# Recognizing a Strand-and-Loop Surface on a META Domain

A surface of strands and loops poses a mixed chemical problem. Its backbone amides need hydrogen-bond partners in precise positions, its oily side chains need cover, and its charges are costly to remove from water. Here a nanobody meets such a surface on a META domain protein from Trueperella.

Target sequence: MRRGRRLGFIIGAALLMAGCSTQGGASAVGTWTDAENEAVYLELADDGTLSGSDGCNDMGGHWSAAADKIQFTEVFATLKYCEGVDTWLADVSSATVDGDEMSVYNDAGEAIGTLHR

Starting nanobody: QVQLVESGGGLVQAGGSLRLACIASGRTDSIFIMAWFRQAPGKEREFVAAISWSDGFPYYGESVKGRFTISRDNAKNTVYLQMNRLKPEDTAVYFCAAVDRGKSVNSSPGSFDFWGQGTQVTVSS

Predicted starting complex, target first:
Amino acid sequence: MRRGRRLGFIIGAALLMAGCSTQGGASAVGTWTDAENEAVYLELADDGTLSGSDGCNDMGGHWSAAADKIQFTEVFATLKYCEGVDTWLADVSSATVDGDEMSVYNDAGEAIGTLHR
Amino acid sequence: QVQLVESGGGLVQAGGSLRLACIASGRTDSIFIMAWFRQAPGKEREFVAAISWSDGFPYYGESVKGRFTISRDNAKNTVYLQMNRLKPEDTAVYFCAAVDRGKSVNSSPGSFDFWGQGTQVTVSS
């Protein structure tokens, strides 16, 4: 089941340092998990690195943030076969954060899923 | 441009070990991922292992997980592949590959921009 079939048009282009802002709210640093499949997650580190899984593949790369917008500037993912697994997170390109909810978008700006903390 | 040179291939008996090295030169500060692939006769090039240049995090193909270890030495611009408990099925030409920062990629060979010439590993039974 792919969550990313709904269209999303929220595109954030601004790059700012997340987690160091006293004015902006919660840092995006930490672990973000899919409520429907806890094997799907992203771990955002404060040094701009990330690790994670799309439920099947190991993922890693880099992220940056400006206010409530996140860019996944480069991501590596393995290409394993896992029967019945929806690997939607492998298409990640950007995200927005609202409190404890992260809305995830592909490179066309379409919403592909949500993660929570 | 990045140039990649493999070494360390050879003939080894099943159950043995071998260590491959890949030395990168040129614009090595732009590397995102370095990887090992292998190609046995009559087969497609297969992902073996990759390592993140910036943080050293490793990735493994399922057929080698637990037996092979990828590592890097930043001071020497070198990536190693330690291959333990070798099997005849590991016989292949092993290729070093790299991709630059700034794009998202996966473990398919088509994701990688730079390639070495390969080093032969032969595992006898």

Residues are numbered sequentially along each chain, not by an antibody scheme. Every structure here is computed, and every binding outcome is inferred from those structures rather than measured.

At the start, the binder's F32, I33, F47, A50 and Y59 gather around target F76, while its CDR3 loop runs along target residues 74 to 79. All substitutions are in the binder, and each candidate is compared with the baseline, the best design so far.

## R101N and S108K

In CDR3, R101 packs against target E74, and S108 only grazes target L79. Looking at R101N with S108K, the predicted binding verdict is strongly unfavorable. No reliable pose emerges. Losing a positive charge beside E74 could matter, as could crowding from the lysine, but the two cannot be separated.

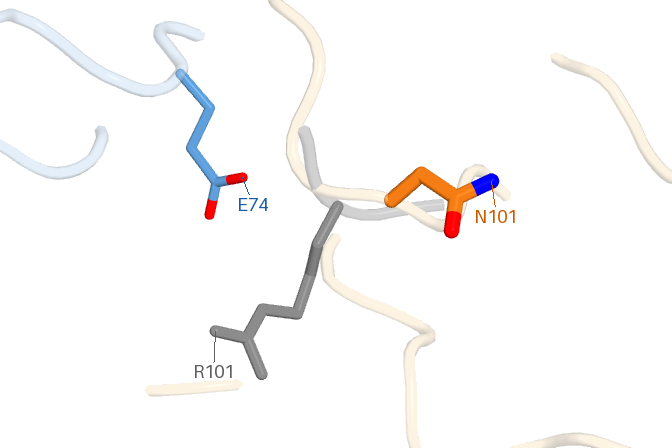
R101N near target E74, with the variant laid onto the earlier pose; close-ups show old side chains gray, new ones orange and target residues blue. These views use one predicted model apiece and draw its polar contacts as dashes; some don't hold up in repeat predictions, and the text doesn't count them.

## F57R

F57, in CDR2, has no stable contact with the target. Should F57R be adopted, the target is expected to be held more tightly. The arginine packs on target S51 and hydrogen-bonds to the backbone of target M59. A long, positive side chain probably suits this polar strand surface, which includes the acidic D58. F57R enters the baseline.

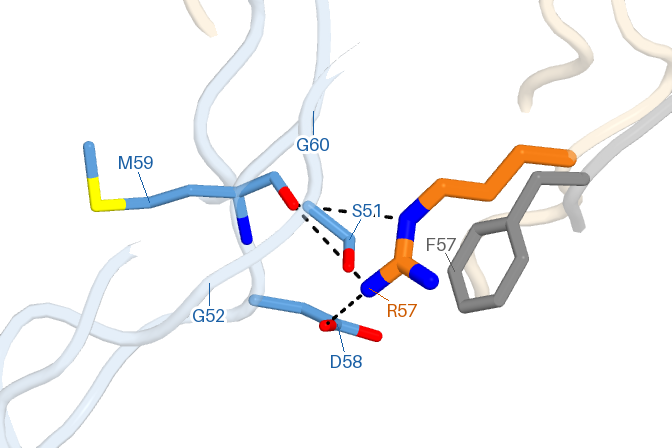
F57R with target S51, D58, M59 and G60.

## F32Y

In this baseline, F32 of CDR1 lies against target G61, H62, E74, V75 and F76. In the F32Y variant, the binder's modelled hold on the target is far weaker. The tyrosine touches only E74, hydrogen-bonding to its backbone, and binder R101 stops packing on that residue. Accommodating the added hydroxyl may displace the ring and disturb its neighbors.

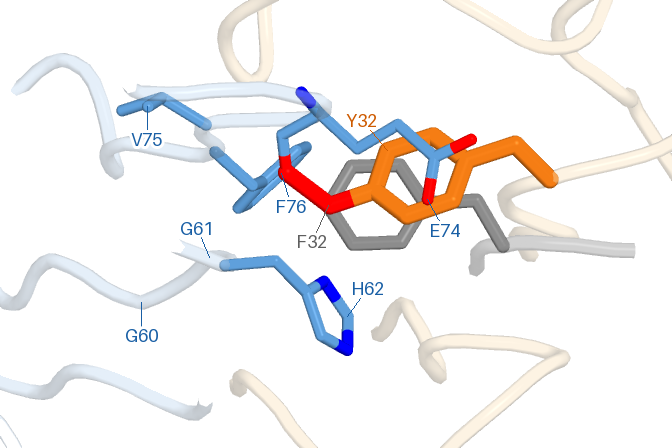
F32Y with target G61, H62, E74, V75 and F76.

## S54K and Y59L

In CDR2, S54 hydrogen-bonds to target H62. Y59 packs on target D58, M59, F76 and T78 and hydrogen-bonds to the backbone of G60. For the variant with S54K and Y59L, the predicted strength of binding shrinks sharply. The complex cannot be modelled with confidence. Leucine lacks tyrosine's broad ring and hydroxyl, a plausible cost, though the lysine may share responsibility.

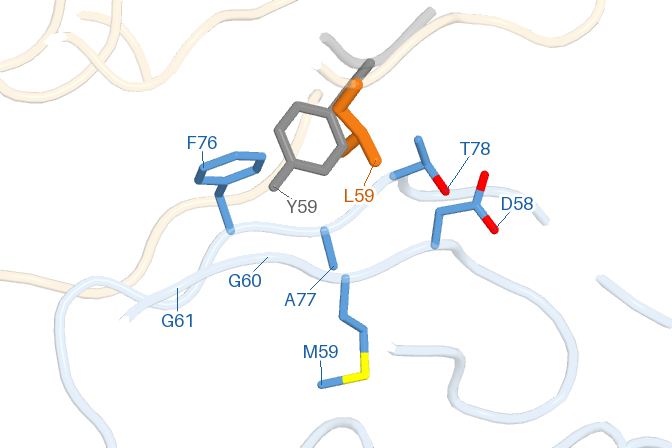
Y59L with target D58, M59, G60, F76 and T78.

## F32L, S54L and S107W

Binder F32 covers the patch around target F76, and S54 bonds to target H62. In CDR3, S107 pairs backbones with target A77 and also bonds to the backbone of L79. The computed verdict on F32L, S54L and S107W is greatly reduced binding. No dependable pose is found. Tryptophan may be too bulky where the chains run so close, but no substitution is isolated.

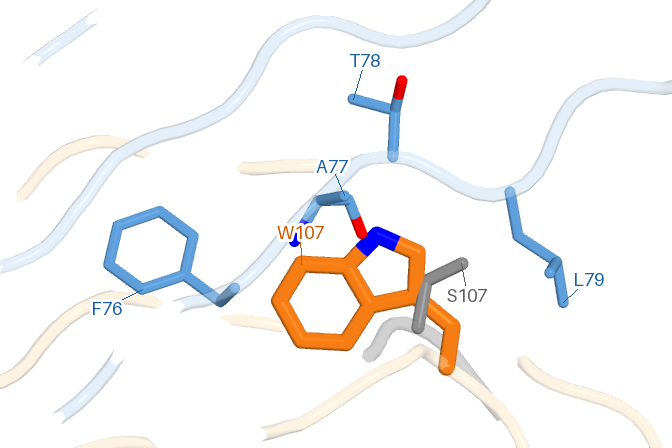
S107W with target F76, A77, T78 and L79.

## R57Q, Y59L and V105I

Binder R57 contacts target S51 and M59, Y59 spans target D58 to T78 across the site, and V105 in CDR3 pairs backbones with target V75 and A77. Together, R57Q, Y59L and V105I are predicted to make the binder bind much worse.

The glutamine bonds to the backbones of target L50 and G61, and the isoleucine keeps its pairing while touching F76. The leucine retains much of the packing but loses the G60 bond, and binder F32 loses contact with target G61, H62 and V75. New polar contacts, including a salt bridge from binder K65 to target D58, apparently cannot compensate for a shifted fit.

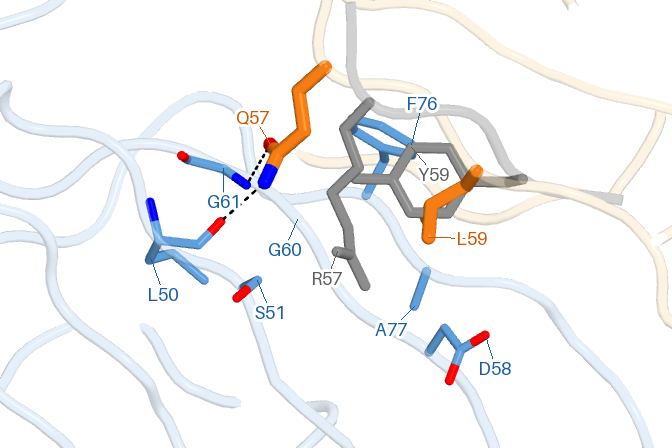
Y59L and R57Q with target L50, S51, D58, G60, G61 and F76.

## F32N, Y59T and R101N

Binder F32 and Y59 both pack on target F76, while R101 forms a salt bridge with target E74 in this baseline. Looking at F32N, Y59T and R101N, the predicted verdict is heavily unfavorable. No trustworthy pose results. Removing two aromatic rings and a charge together probably strips away too much complementary surface.

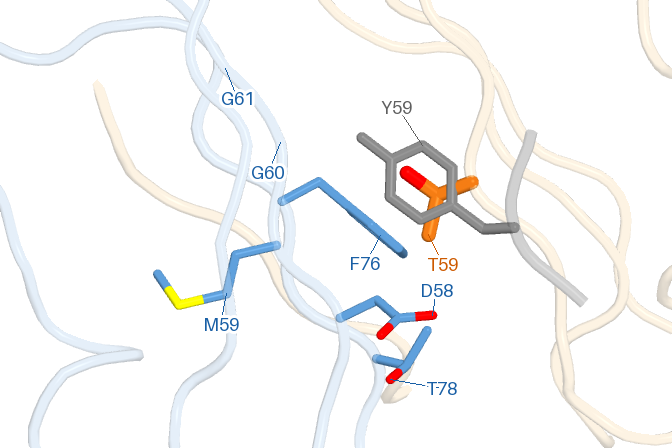
Y59T with target D58, M59, G60, F76 and T78.

## R57M

Binder R57 rests on target S51 and bonds to the M59 backbone. Should R57M be adopted, the target is expected to be held more weakly. Methionine finds no lasting contact, and binder F112 leaves target F76. Since methionine is also long and flexible, this suggests that the position needs charge or hydrogen-bond donors as well as reach.

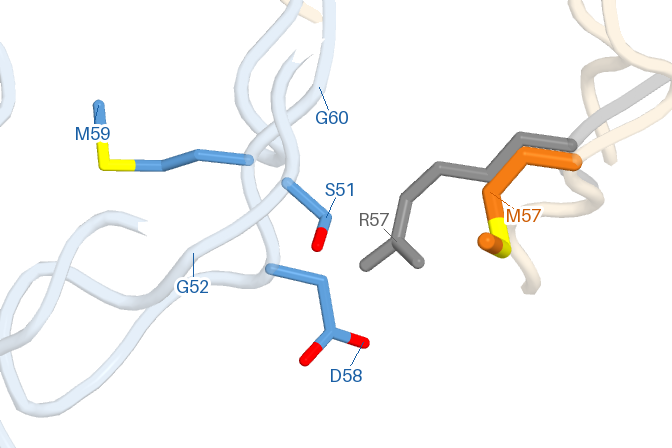
R57M with target S51, D58, M59 and G60.

## G102L

G102, in CDR3, hydrogen-bonds through its backbone to target E74. In the G102L variant, the predicted hold on the target is far weaker. Leucine packs on E74, but the hydrogen bond disappears, and binder F32 loses target G61, H62 and V75. Glycine may permit a close approach or a backbone turn that a large side chain prevents.

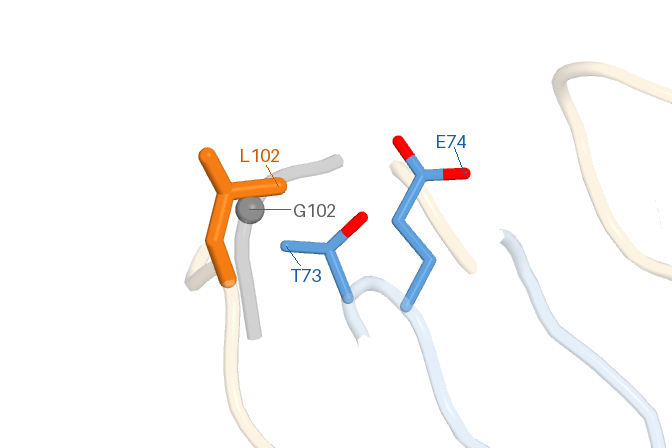
G102L with target T73 and E74.

## F32M, S104N and V105A

Binder F32 touches target G61, H62 and E74 through F76. In CDR3, S104 packs on target V75 and bonds to its backbone, and V105 pairs with V75 and A77. For the variant with F32M, S104N and V105A, the computed strength of binding grows.

The asparagine bonds to the backbones of both E74 and V75, and the alanine keeps its pairing while packing on F76. The methionine touches only E74, and binder F47 leaves F76, so broad packing at position 32 seems dispensable in this setting. A snugger CDR3 fit may explain the gain, though no single substitution can be credited. All three enter the baseline.

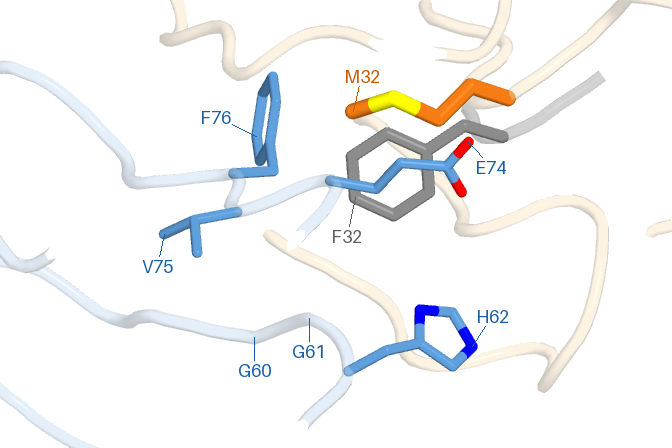
F32M with target G61, H62, E74, V75 and F76.

## D100G

D100, in CDR3, makes no persistent target contact. The predicted verdict on D100G is essentially unchanged binding. Glycine makes none either, consistent with a position outside the interface. The baseline keeps D100.

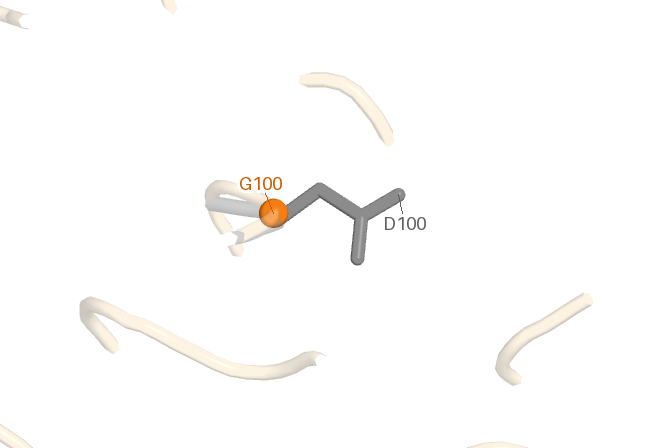
D100G, with no target residue close enough to be drawn.

## G102Y

Binder G102 still supplies its backbone bond to target E74. G102Y is predicted to make the binder bind much worse. Tyrosine finds no steady partner, the bond is lost, and so is the salt bridge from binder R101 to E74. As with leucine, bulk here seems to disturb the loop's approach.

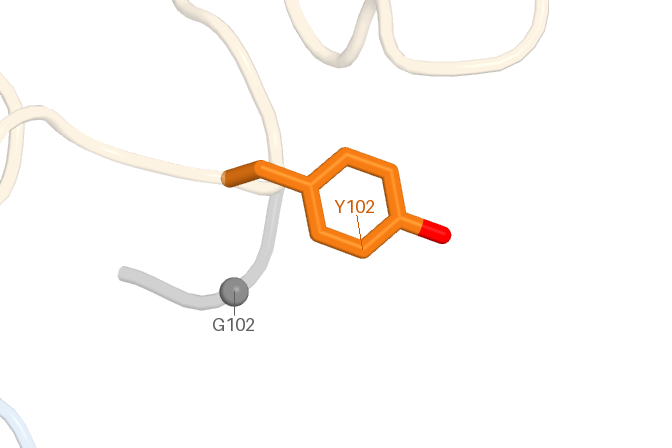
G102Y, with the old binder laid onto the new pose and no target residue close enough to be drawn.

## S54T

In the present baseline, S54 only brushes target H62. Looking at S54T, the computed binding verdict is neutral. Threonine touches H62 just as lightly, so its extra methyl group probably has little to gain or disrupt. The baseline keeps S54.

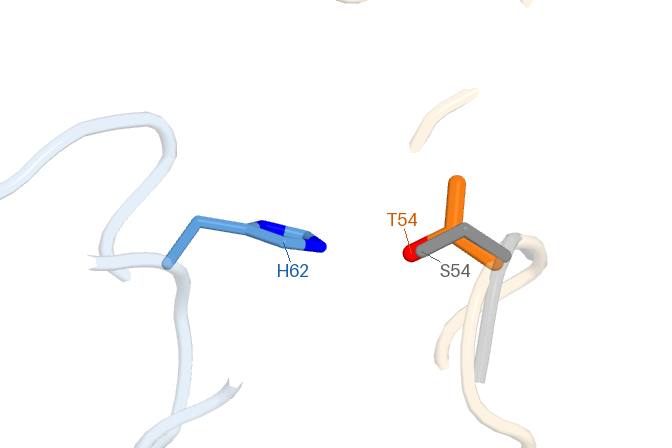
S54T with target H62.

## D55T and R57K

In CDR2, D55 packs on target T49, while R57 contacts target S51 and the M59 backbone. Should D55T and R57K be adopted, the target is expected to be held more tightly. Threonine keeps the T49 contact. Lysine gives up the M59 bond but packs on S51 and G60 and forms a salt bridge with target D58. That charge pair may help, as may removing an acid near an acidic surface. Both substitutions enter the baseline.

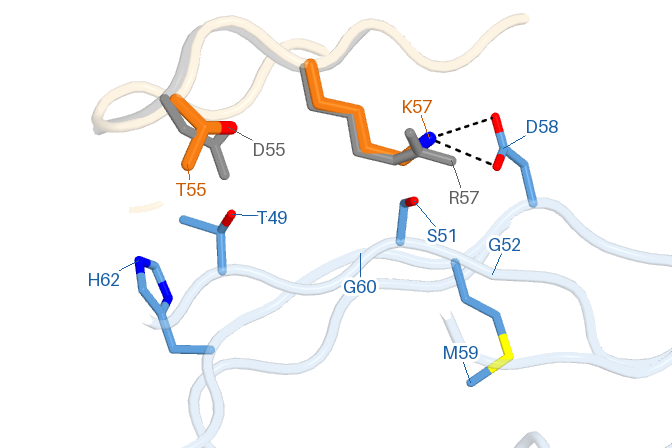
R57K and D55T with target T49, S51, D58 and G60.

## A105N and N106R

In CDR3, A105 pairs backbones with target V75 and A77 and packs on F76, while N106 packs on target L79. In the variant with A105N and N106R, the modelled hold on the target is far weaker. The new asparagine has no stable contact, and the arginine only skims target V75 and D91. Binder R101 and G102 also lose their bonds to E74. The loop appears to slip out of register, though either substitution could be the cause.

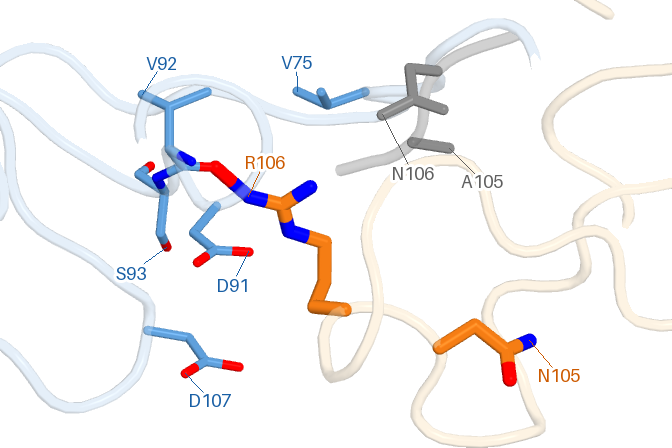
N106R and A105N with target V75, D91 and V92, the old binder laid onto the new pose.

## The resulting design

The best design overall carries F32M, D55T, F57K, S104N and V105A. Its interface is modelled with confidence, and it is predicted to bind far better than the starting nanobody.

Final sequence: QVQLVESGGGLVQAGGSLRLACIASGRTDSIMIMAWFRQAPGKEREFVAAISWSTGKPYYGESVKGRFTISRDNAKNTVYLQMNRLKPEDTAVYFCAAVDRGKNANSSPGSFDFWGQGTQVTVSS

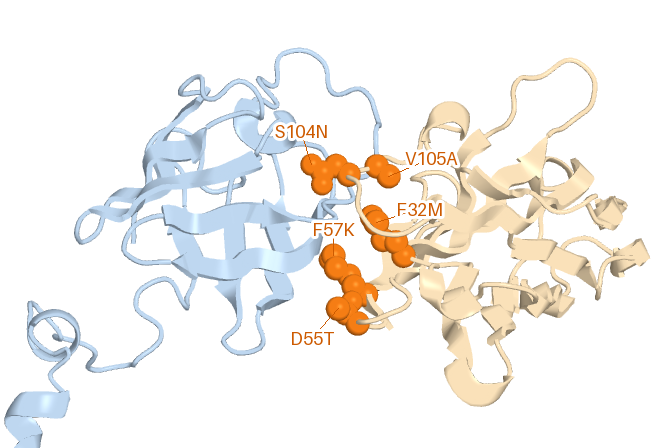
The whole final complex, with the target pale blue, the binder pale orange and side chains that differ from the start as orange spheres.

## What this target wants

The predictions favor a CDR3 that lies closely along target E74 to L79 and bonds to its backbone. That means glycine at binder position 102, a compact polar residue at 104, a small nonpolar one at 105 and serine at 107, although only position 102 is varied alone. Target F76 is covered by binder I33, A50, Y59, A105 and F112.

Charge complementarity frames this core: binder R101 meets target E74, E62 meets target K80, and position 57, near target D58, favors lysine or arginine. Y59 and R101 are worth keeping, since every candidate replacing either fares much worse, albeit always with other substitutions. Positions 54 and 100 tolerate threonine and glycine, respectively.

The predictions argue against bulk at 102, tyrosine at 32, a nonpolar side chain at 57, and changes that pull CDR3 away from the target's backbone.